# Fitting a helical minibinder to a sulfur carrier protein

The chemical problem at this site is to cover exposed hydrophobic side chains on a β-sheet while accommodating the charged and polar groups around them, which are costly to strip of water without a partner. The target is the molybdopterin synthase sulfur carrier subunit from an unclassified Chloroflexota bacterium, and the binder is an 88-residue helical protein. All structures and binding effects here are computed, not measured.

Target sequence: MARLRIPTVLRPLAGGAAVVDVPAGSLGSLREAIRGGYPALAERVYGSDGRVREFVSVFVDGEDARDLGDDRPIGEGSEVVLLPAISGGA

Starting binder: MTRRLRELIREARRVKRKIAARIRRLKRERRRAPSEAVSRAIRYAQKVLQIAKNIIRYVLASVGTRPLADLEQLLEDTIADWKDVMGF

Predicted complex (target, then binder):
């Protein structure tokens, strides 16, 4: 299992949890696991195209998901961090 | 601007400065002993620093247009999250 760390403002969308266990796999399978288990959270994090929305950052073991492809491995003991971002990028 | 919002902005700026200081220390470490782990730590901290800068800018720009309690809550939550992800 990997860990998904949820920032304070998004915790209501995950039943109040600060950390949830998610299956190991890939960045793509992580997105689908979140969509299946926490659909409101997934809607806030991911656009309809599967890209991370600009109001949120997703880090996989410290690497920004925007710089990674869906086949990026997420292993046992990996940490995925969601962090609110209020930026249009740049 | 309420006293609480001013205090939260000061705290947010303080945490932002701690992140920046961490980046400077990591860059010194990388010069002495280059490693991919240190390079990743620098990139991560730089991303969190940019988020902190953007949120502080958003709060300051929003004082006249958004409820002050909402800005206070935003800062309270996100400062805690920054400290958590940076290990402060």
């Amino acid at each position: 299992m990997a860990r998904l760390r949820i920032p304070t403002v998004l915790r209501p969308l995950a039943g109040g949890a600060a950390v949830v266990d998610v299956p190991a796999g890939s960045l793509g399978s992580l997105r689908e696991a979140i969509r299946g288990g926490y659909p409101a959270l997934a809607e806030r994090v991911y656009g309809s195209d599967g890209r991370v929305r600009e109001f949120v950052s997703v880090f996989v073991d410290g690497e920004d998901a925007r710089d990674l492809g869906d086949d990026r491995p997420i292993g046992e003991g990996s940490e995925v961090v969601l962090l609110p971002a209020i930026s249009g990028g740049a | 601007m309420t006293r609480r919002l001013r205090e939260l902005i000061r705290e947010a700026r303080r945490v932002k400065r701690k992140i920046a200081a961490r980046i400077r220390r990591l860059k010194r470490e990388r010069r002495r002993a280059p490693s991919e782990a240190v390079s990743r730590a620098i990139r991560y901290a730089q991303k969190v620093l940019q988020i902190a800068k953007n949120i502080i800018r958003y709060v300051l720009a929003s004082v006249g247009t958004r409820p002050l309690a909402d800005l206070e809550q935003l800062l309270e939550d996100t400062i805690a999250d920054w400290k958590d992800v940076m290990g402060f």

The binder's second helix lies across target Phe59 and Leu83, passing an acidic patch at Glu63, Asp64 and Asp67. Its third helix meets target Arg5, Pro7 and Thr8. Each design is made from the best so far, the reference, and compared with it.

## The two contact helices

The first design is V48W/N54H/D77T. Binder Val48 rests on target Leu83, Asn54 grazes target Ile86, and Asp77 lies against target Thr8. The predicted consequence for complex formation is a large loss. No reliable bound arrangement emerges. Tryptophan may be too bulky for position 48, but its effect cannot be separated from the others.

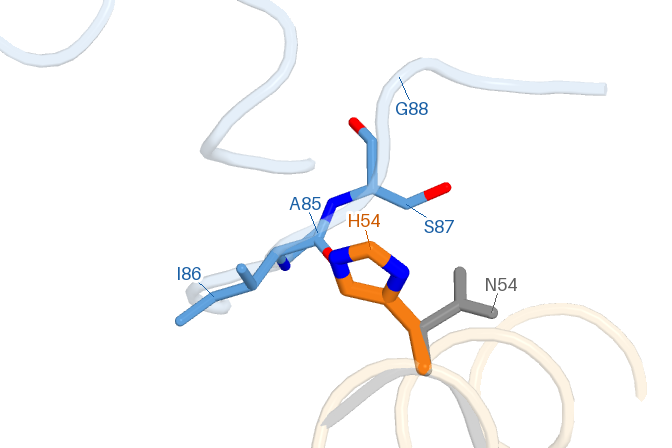
N54H overlaid on the reference pose near target Ala85, Ile86 and Ser87, with the old side chain gray, the new one orange and target residues blue. Here and below, any dashes link polar atoms that lie close in one sampled model; the text follows the consensus of the predictions, so the two can differ.

L74V shortens a third-helix leucine that has no steady contact with the target. Here the prediction is that binding goes up. Valine makes no steady contact either, so the interface offers no explanation; an effect on the binder's own packing is possible. This design becomes the reference.

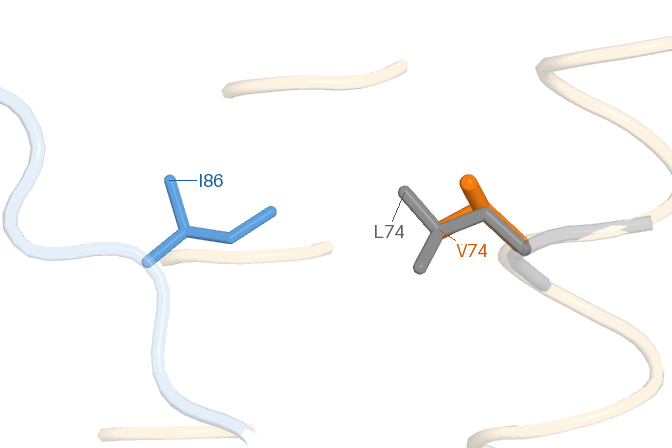
L74V, shown with target Ile86.

## The charged margins and the sheet

In K47E/D77E/D81N, binder Lys47 starts out lying on target Phe59 and forming salt bridges with target Asp64 and Asp67. Binder Asp77 touches target Thr8, while Asp81 meets target Pro7 and hydrogen-bonds to Thr8's side chain and backbone. The modelled hold on the target is far looser, with no dependable pose. A carboxylate facing the acidic patch is a likely liability, although asparagine at 81 could also weaken the hydrogen bonding.

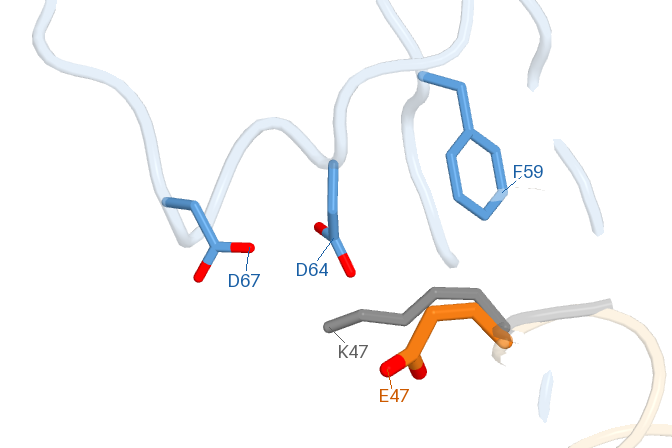
K47E overlaid on the reference pose beside target Phe59, Asp64 and Asp67.

K47R/I51M/Y58F changes that same lysine, along with binder Ile51, which covers target Phe59, Leu83 and Ala85, and Tyr58, which leans on target Ile86. The variant shows much poorer predicted binding. Arginine keeps the bridge to Asp64 but not Asp67, methionine loses Ala85, and phenylalanine still reaches Ile86. Binder Val48 also leaves target Leu83. Preserving charge and hydrophobicity apparently does not guarantee the fit.

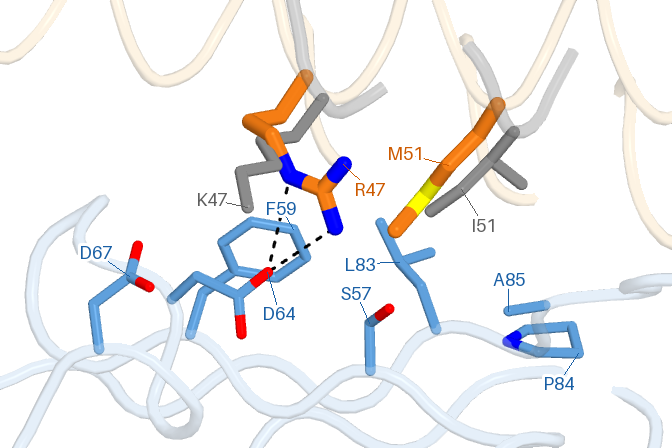
K47R and I51M opposite target Phe59, Asp64, Asp67, Leu83 and Ala85.

Next comes Y44F/I55L/A69S. Binder Tyr44 sits on target Phe59 and Gly62, Ile55 touches target Ile86, and Ala69 has no steady partner. Relative to the reference, the combination is predicted to disfavor complex formation. Phe44 keeps the tyrosine's contacts, but Leu55 only brushes Ile86, and binder Val48 comes away from target Leu83. New salt bridges, from binder Arg43 to target Glu63 and binder Asp81 to target Arg11, seem not to compensate for the looser packing.

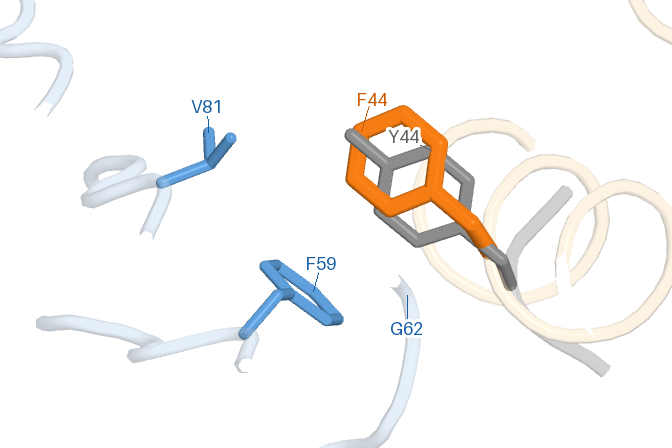
Y44F beside target Phe59, Gly62 and Val81.

## Hydrophobic contacts and their polar neighbors

Y58H/D77S/V85D alters binder residues that touch target Ile86, Thr8 and Leu83, respectively. Computed affinity stands far below that of the reference, and the binder finds no convincing placement. Aspartate at 85 is a reasonable suspect, because it would put a charge against a leucine that cannot replace its lost water.

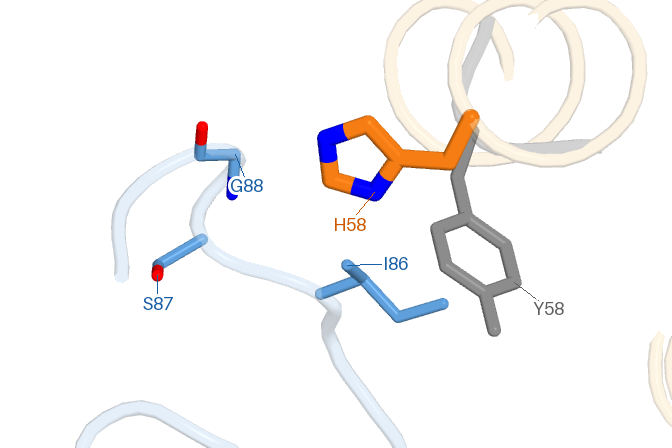
Y58H overlaid on the reference pose near target Ile86, Ser87 and Gly88.

Y44M/I51R/D77M replaces binder Tyr44 and Ile51, which share target Phe59, and Asp77 beside target Thr8. The predicted result is a large loss in complex formation, with no trustworthy pose. Removing an aromatic ring and bringing a charge onto the hydrophobic patch could each contribute.

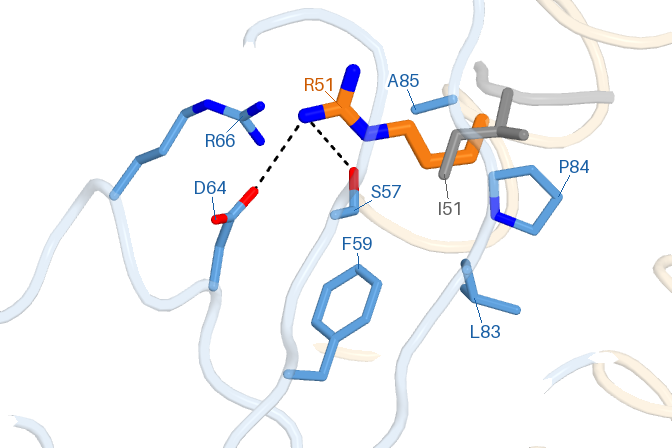
I51R near target Phe59, Asp64, Leu83 and Ala85.

In R40H/K47L/D84H, the original binder residues are all charged: Arg40 lies against target Glu63, Lys47 pairs with target Asp64 and Asp67, and Asp84 pairs with target Arg5. Predicted binding is sharply down, and the complex is poorly defined. Leucine could still cover target Phe59, but it offers the aspartates no countercharge, which may explain part of the loss.

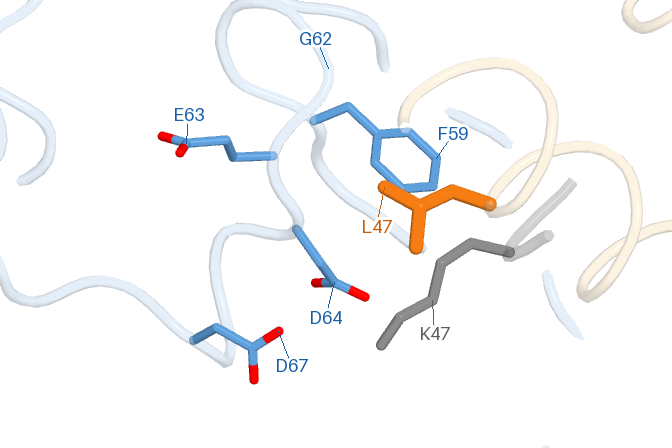
K47L facing target Phe59, Asp64 and Asp67.

## Around target Thr8 and Phe59

D77N alone removes the charge from a binder side chain resting on target Thr8. The modelled hold is neither appreciably tighter nor looser. Asparagine keeps the contact; binder Asp81 gains packing against Thr8, while Asp84 loses some against target Arg5. The charge at 77 therefore looks dispensable, and the reference stays as it is.

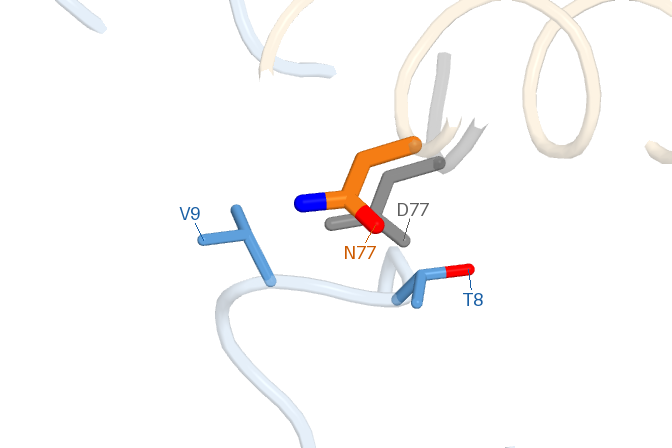
D77N beside target Thr8 and Val9.

Y44W enlarges the binder ring that lies over target Phe59 and Gly62. This variant shows much poorer computed binding. Tryptophan keeps those contacts and adds target Val81, but binder Arg40 and Asp84 lose their packing on target Glu63 and Arg5. The larger ring may shift the whole binder, at a cost greater than the added contact is worth.

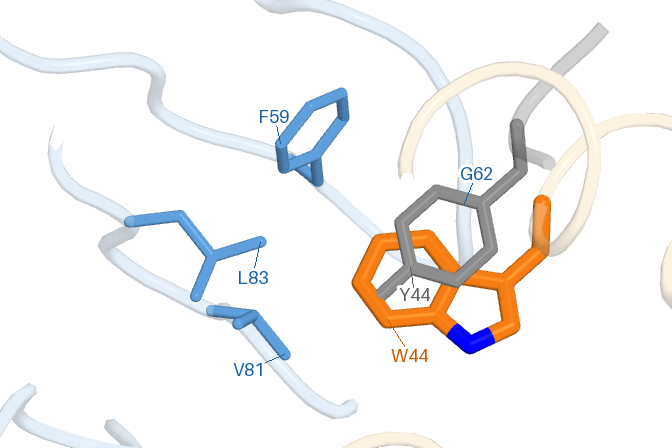
Y44W among target Phe59, Gly62, Val81 and Leu83.

V48I/A52V/V74F enlarges binder Val48, which touches target Leu83, along with Ala52 and Val74, neither of which has a steady target contact. Relative to the reference, it is predicted to favor complex formation. Ile48 now meets target Phe59, Phe74 reaches target Val9 and Pro84, and Val52 still has no steady partner. Binder Asp81 gains packing on target Thr8 and a salt bridge to Arg11, while binder Ile51 leaves target Leu83. Fuller hydrophobic packing is a plausible cause, though no single substitution can take the credit. All three are carried into the new reference.

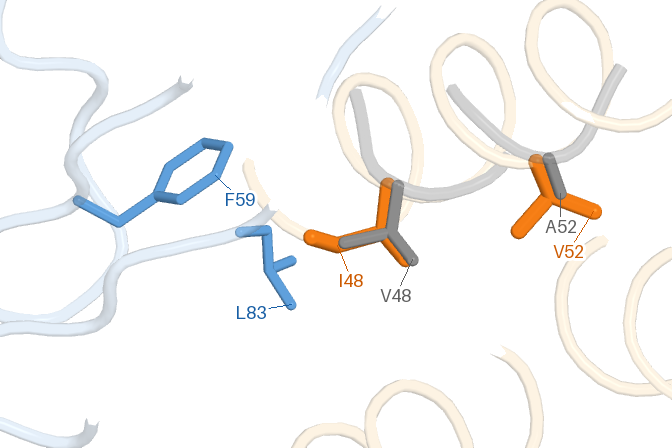
V48I and A52V, shown with target Phe59 and Leu83.

## The sheet and the target's C-terminal stretch

I51Y changes a binder isoleucine that now sits on target Phe59 and Ala85. Predicted affinity falls far below the reference. Yet tyrosine retains those contacts, adds target Ser57 and Ser87, and hydrogen-bonds to target Asp64. The contacts do not explain the loss; perhaps the long, rigid side chain seats the helix less well than compact isoleucine.

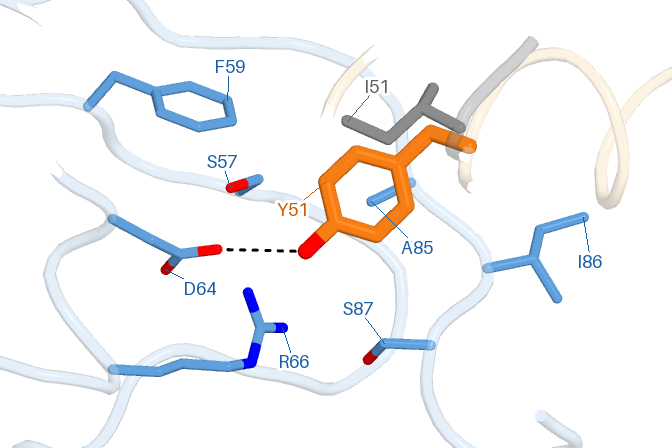
I51Y among target Ser57, Phe59, Asp64, Ala85 and Ser87.

Y44F/I51M/I55M changes binder Tyr44 and Ile51, both on target Phe59, and Ile55, now against target Pro84. The computed consequence is a loss in complex formation. Phe44 keeps its partners, Met51 spreads to target Ser57 and Leu83, and Met55 trades Pro84 for Ile86. Flexible methionines may cost more to order than isoleucines, but the missing tyrosine hydroxyl could matter too.

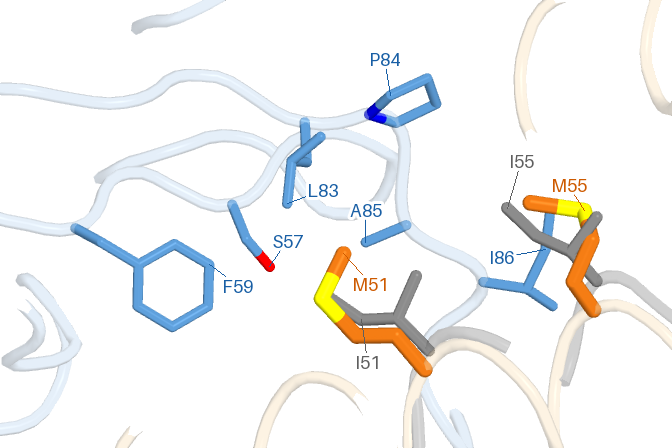
I51M and I55M against target Ser57, Phe59, Leu83, Pro84 and Ile86.

In I55V/F74P/D84G, binder Ile55 begins on target Pro84, Phe74 on target Val9 and Pro84, and Asp84 in a salt bridge with target Arg5. The prediction is that binding drops steeply. Val55 moves to target Ile86, Pro74 has no steady contact, and Gly84 scarcely reaches Arg5. Proline and glycine both tend to destabilize helices, so the damage may extend to the third helix itself.

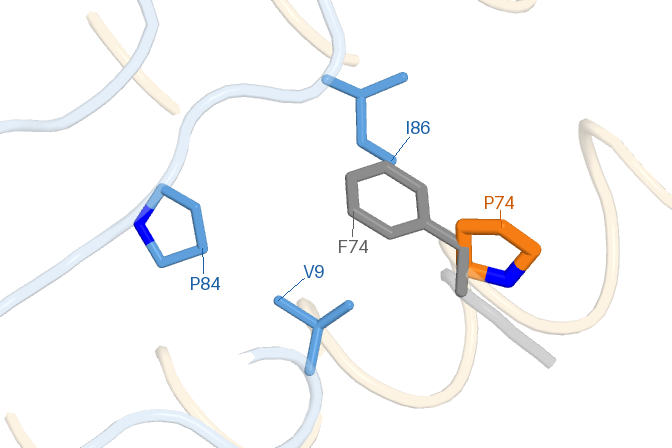
F74P near target Val9, Pro84 and Ile86.

## The third helix's polar face

R43Q/D81Q/V85Q replaces binder Arg43, which has no steady partner, Asp81, which engages target Pro7, Thr8 and Arg11, and Val85, which rests on target Leu83. The modelled hold is far looser, and no pose is credible. The substitutions plausibly disturb both a polar network and the hydrophobic contact beside it.

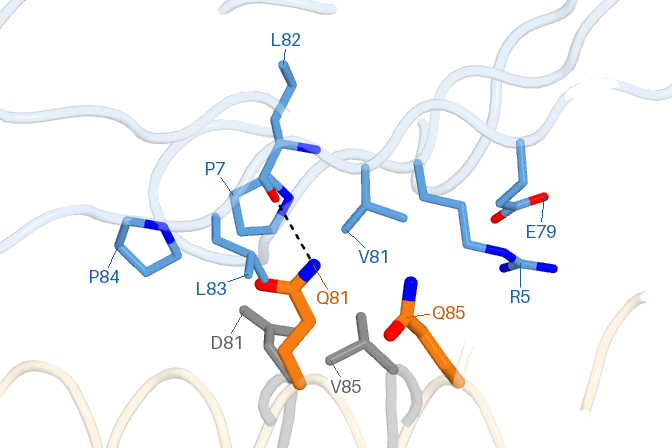
D81Q and V85Q near target Arg5, Pro7, Val81 and Leu83.

D81Q by itself isolates the binder aspartate that hydrogen-bonds to target Thr8 and pairs with Arg11. The variant shows much poorer predicted binding. Glutamine keeps the Pro7 contact and a hydrogen bond to Thr8's side chain, but loses the backbone hydrogen bond and the salt bridge. A short, charged side chain appears to suit this spot, and this substitution alone could account for the preceding design's loss.

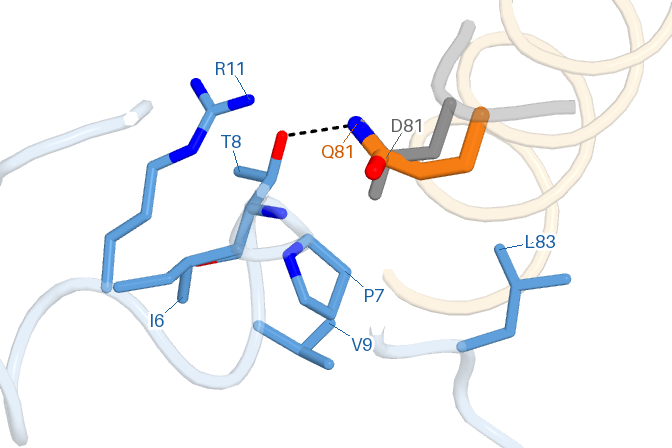
D81Q beside target Pro7, Thr8 and Arg11.

D84Q makes the same exchange at the binder aspartate paired with target Arg5. It is predicted to leave complex formation essentially unaffected, and Asp84 is retained. Glutamine makes only glancing contact with Arg5, so that salt bridge seems to contribute little, perhaps because water competes well for both charges.

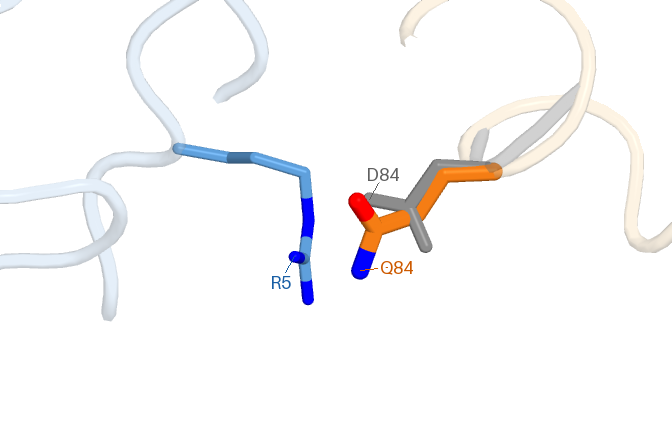
D84Q opposite target Arg5.

## The aliphatic contact beside target Phe59

I48L moves the branch point of the binder side chain touching target Phe59. Computed affinity stands about level with the reference, which is kept. Leucine still meets Phe59. Binder Ile55 gains target Ile86, while binder Phe74 and Val85 lose target Val9 and Leu83, respectively. These small rearrangements may offset one another.

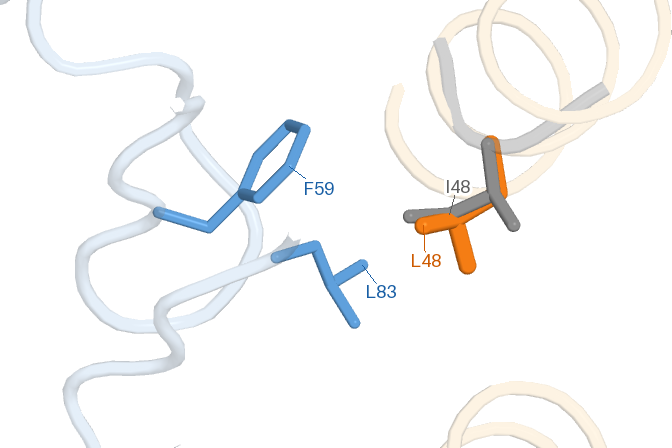
I48L beside target Phe59 and Leu83.

I48V/R57K/R66G shortens that same isoleucine on target Phe59 and changes two binder arginines without steady target contacts. The predicted consequence is no real difference, and the reference stands. Val48 only skims target Leu83, which binder Ile51 regains, and Lys57 and Gly66 have no steady partners. Binder Phe74 loses target Val9 and Pro84, suggesting that neither those contacts nor isoleucine at 48 is indispensable.

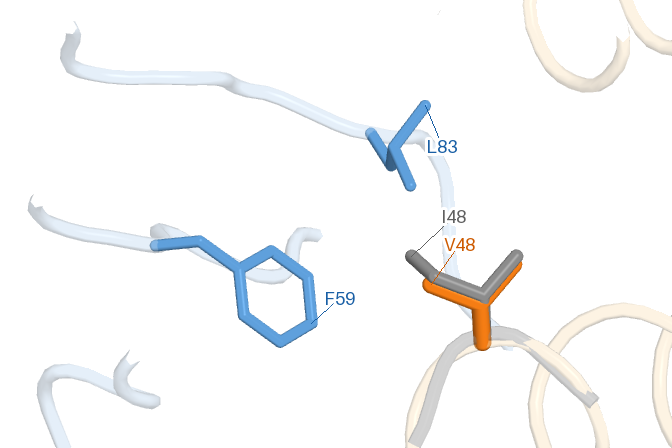
I48V, shown with target Phe59 and Leu83.

## The complex as a whole

The best design carries V48I/A52V/L74F relative to the start, with position 74 having passed through valine. Its predicted binding is far better than the starting binder's, and its interface is modelled with confidence.

Final binder: MTRRLRELIREARRVKRKIAARIRRLKRERRRAPSEAVSRAIRYAQKILQIVKNIIRYVLASVGTRPLADLEQFLEDTIADWKDVMGF

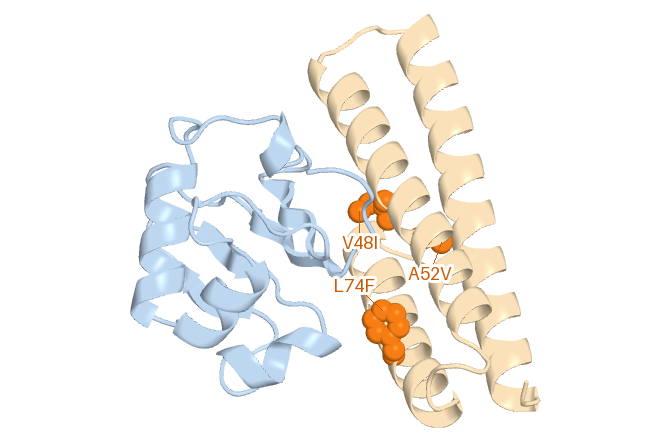
The final complex, with the target pale blue, the binder pale orange and the side chains that differ from the start as orange spheres.

The predictions favor a closely fitted hydrophobic surface over target Phe59, Leu83 and the stretch through Ile86. Binder Tyr44 and Ile51 are preferred there, supported by Ile55, Tyr58 and Val85. Position 48 accepts a modest aliphatic side chain. Val52 and Phe74 belong to the favored combination, although their separate contributions are unresolved.

At the margins, the predictions favor aspartate at binder position 81, where it meets target Thr8 and Arg11. They also support lysine at 47 for target Asp64 and Asp67, though it was only changed alongside other residues. Binder positions 77 and 84 each tolerate a neutral amide.

The clearest things to avoid, by these predictions, are tryptophan at 44, tyrosine at 51 and glutamine at 81. Combined substitutions also caution against charges on the hydrophobic patch, a carboxylate facing the acidic patch, and proline or glycine within the third helix.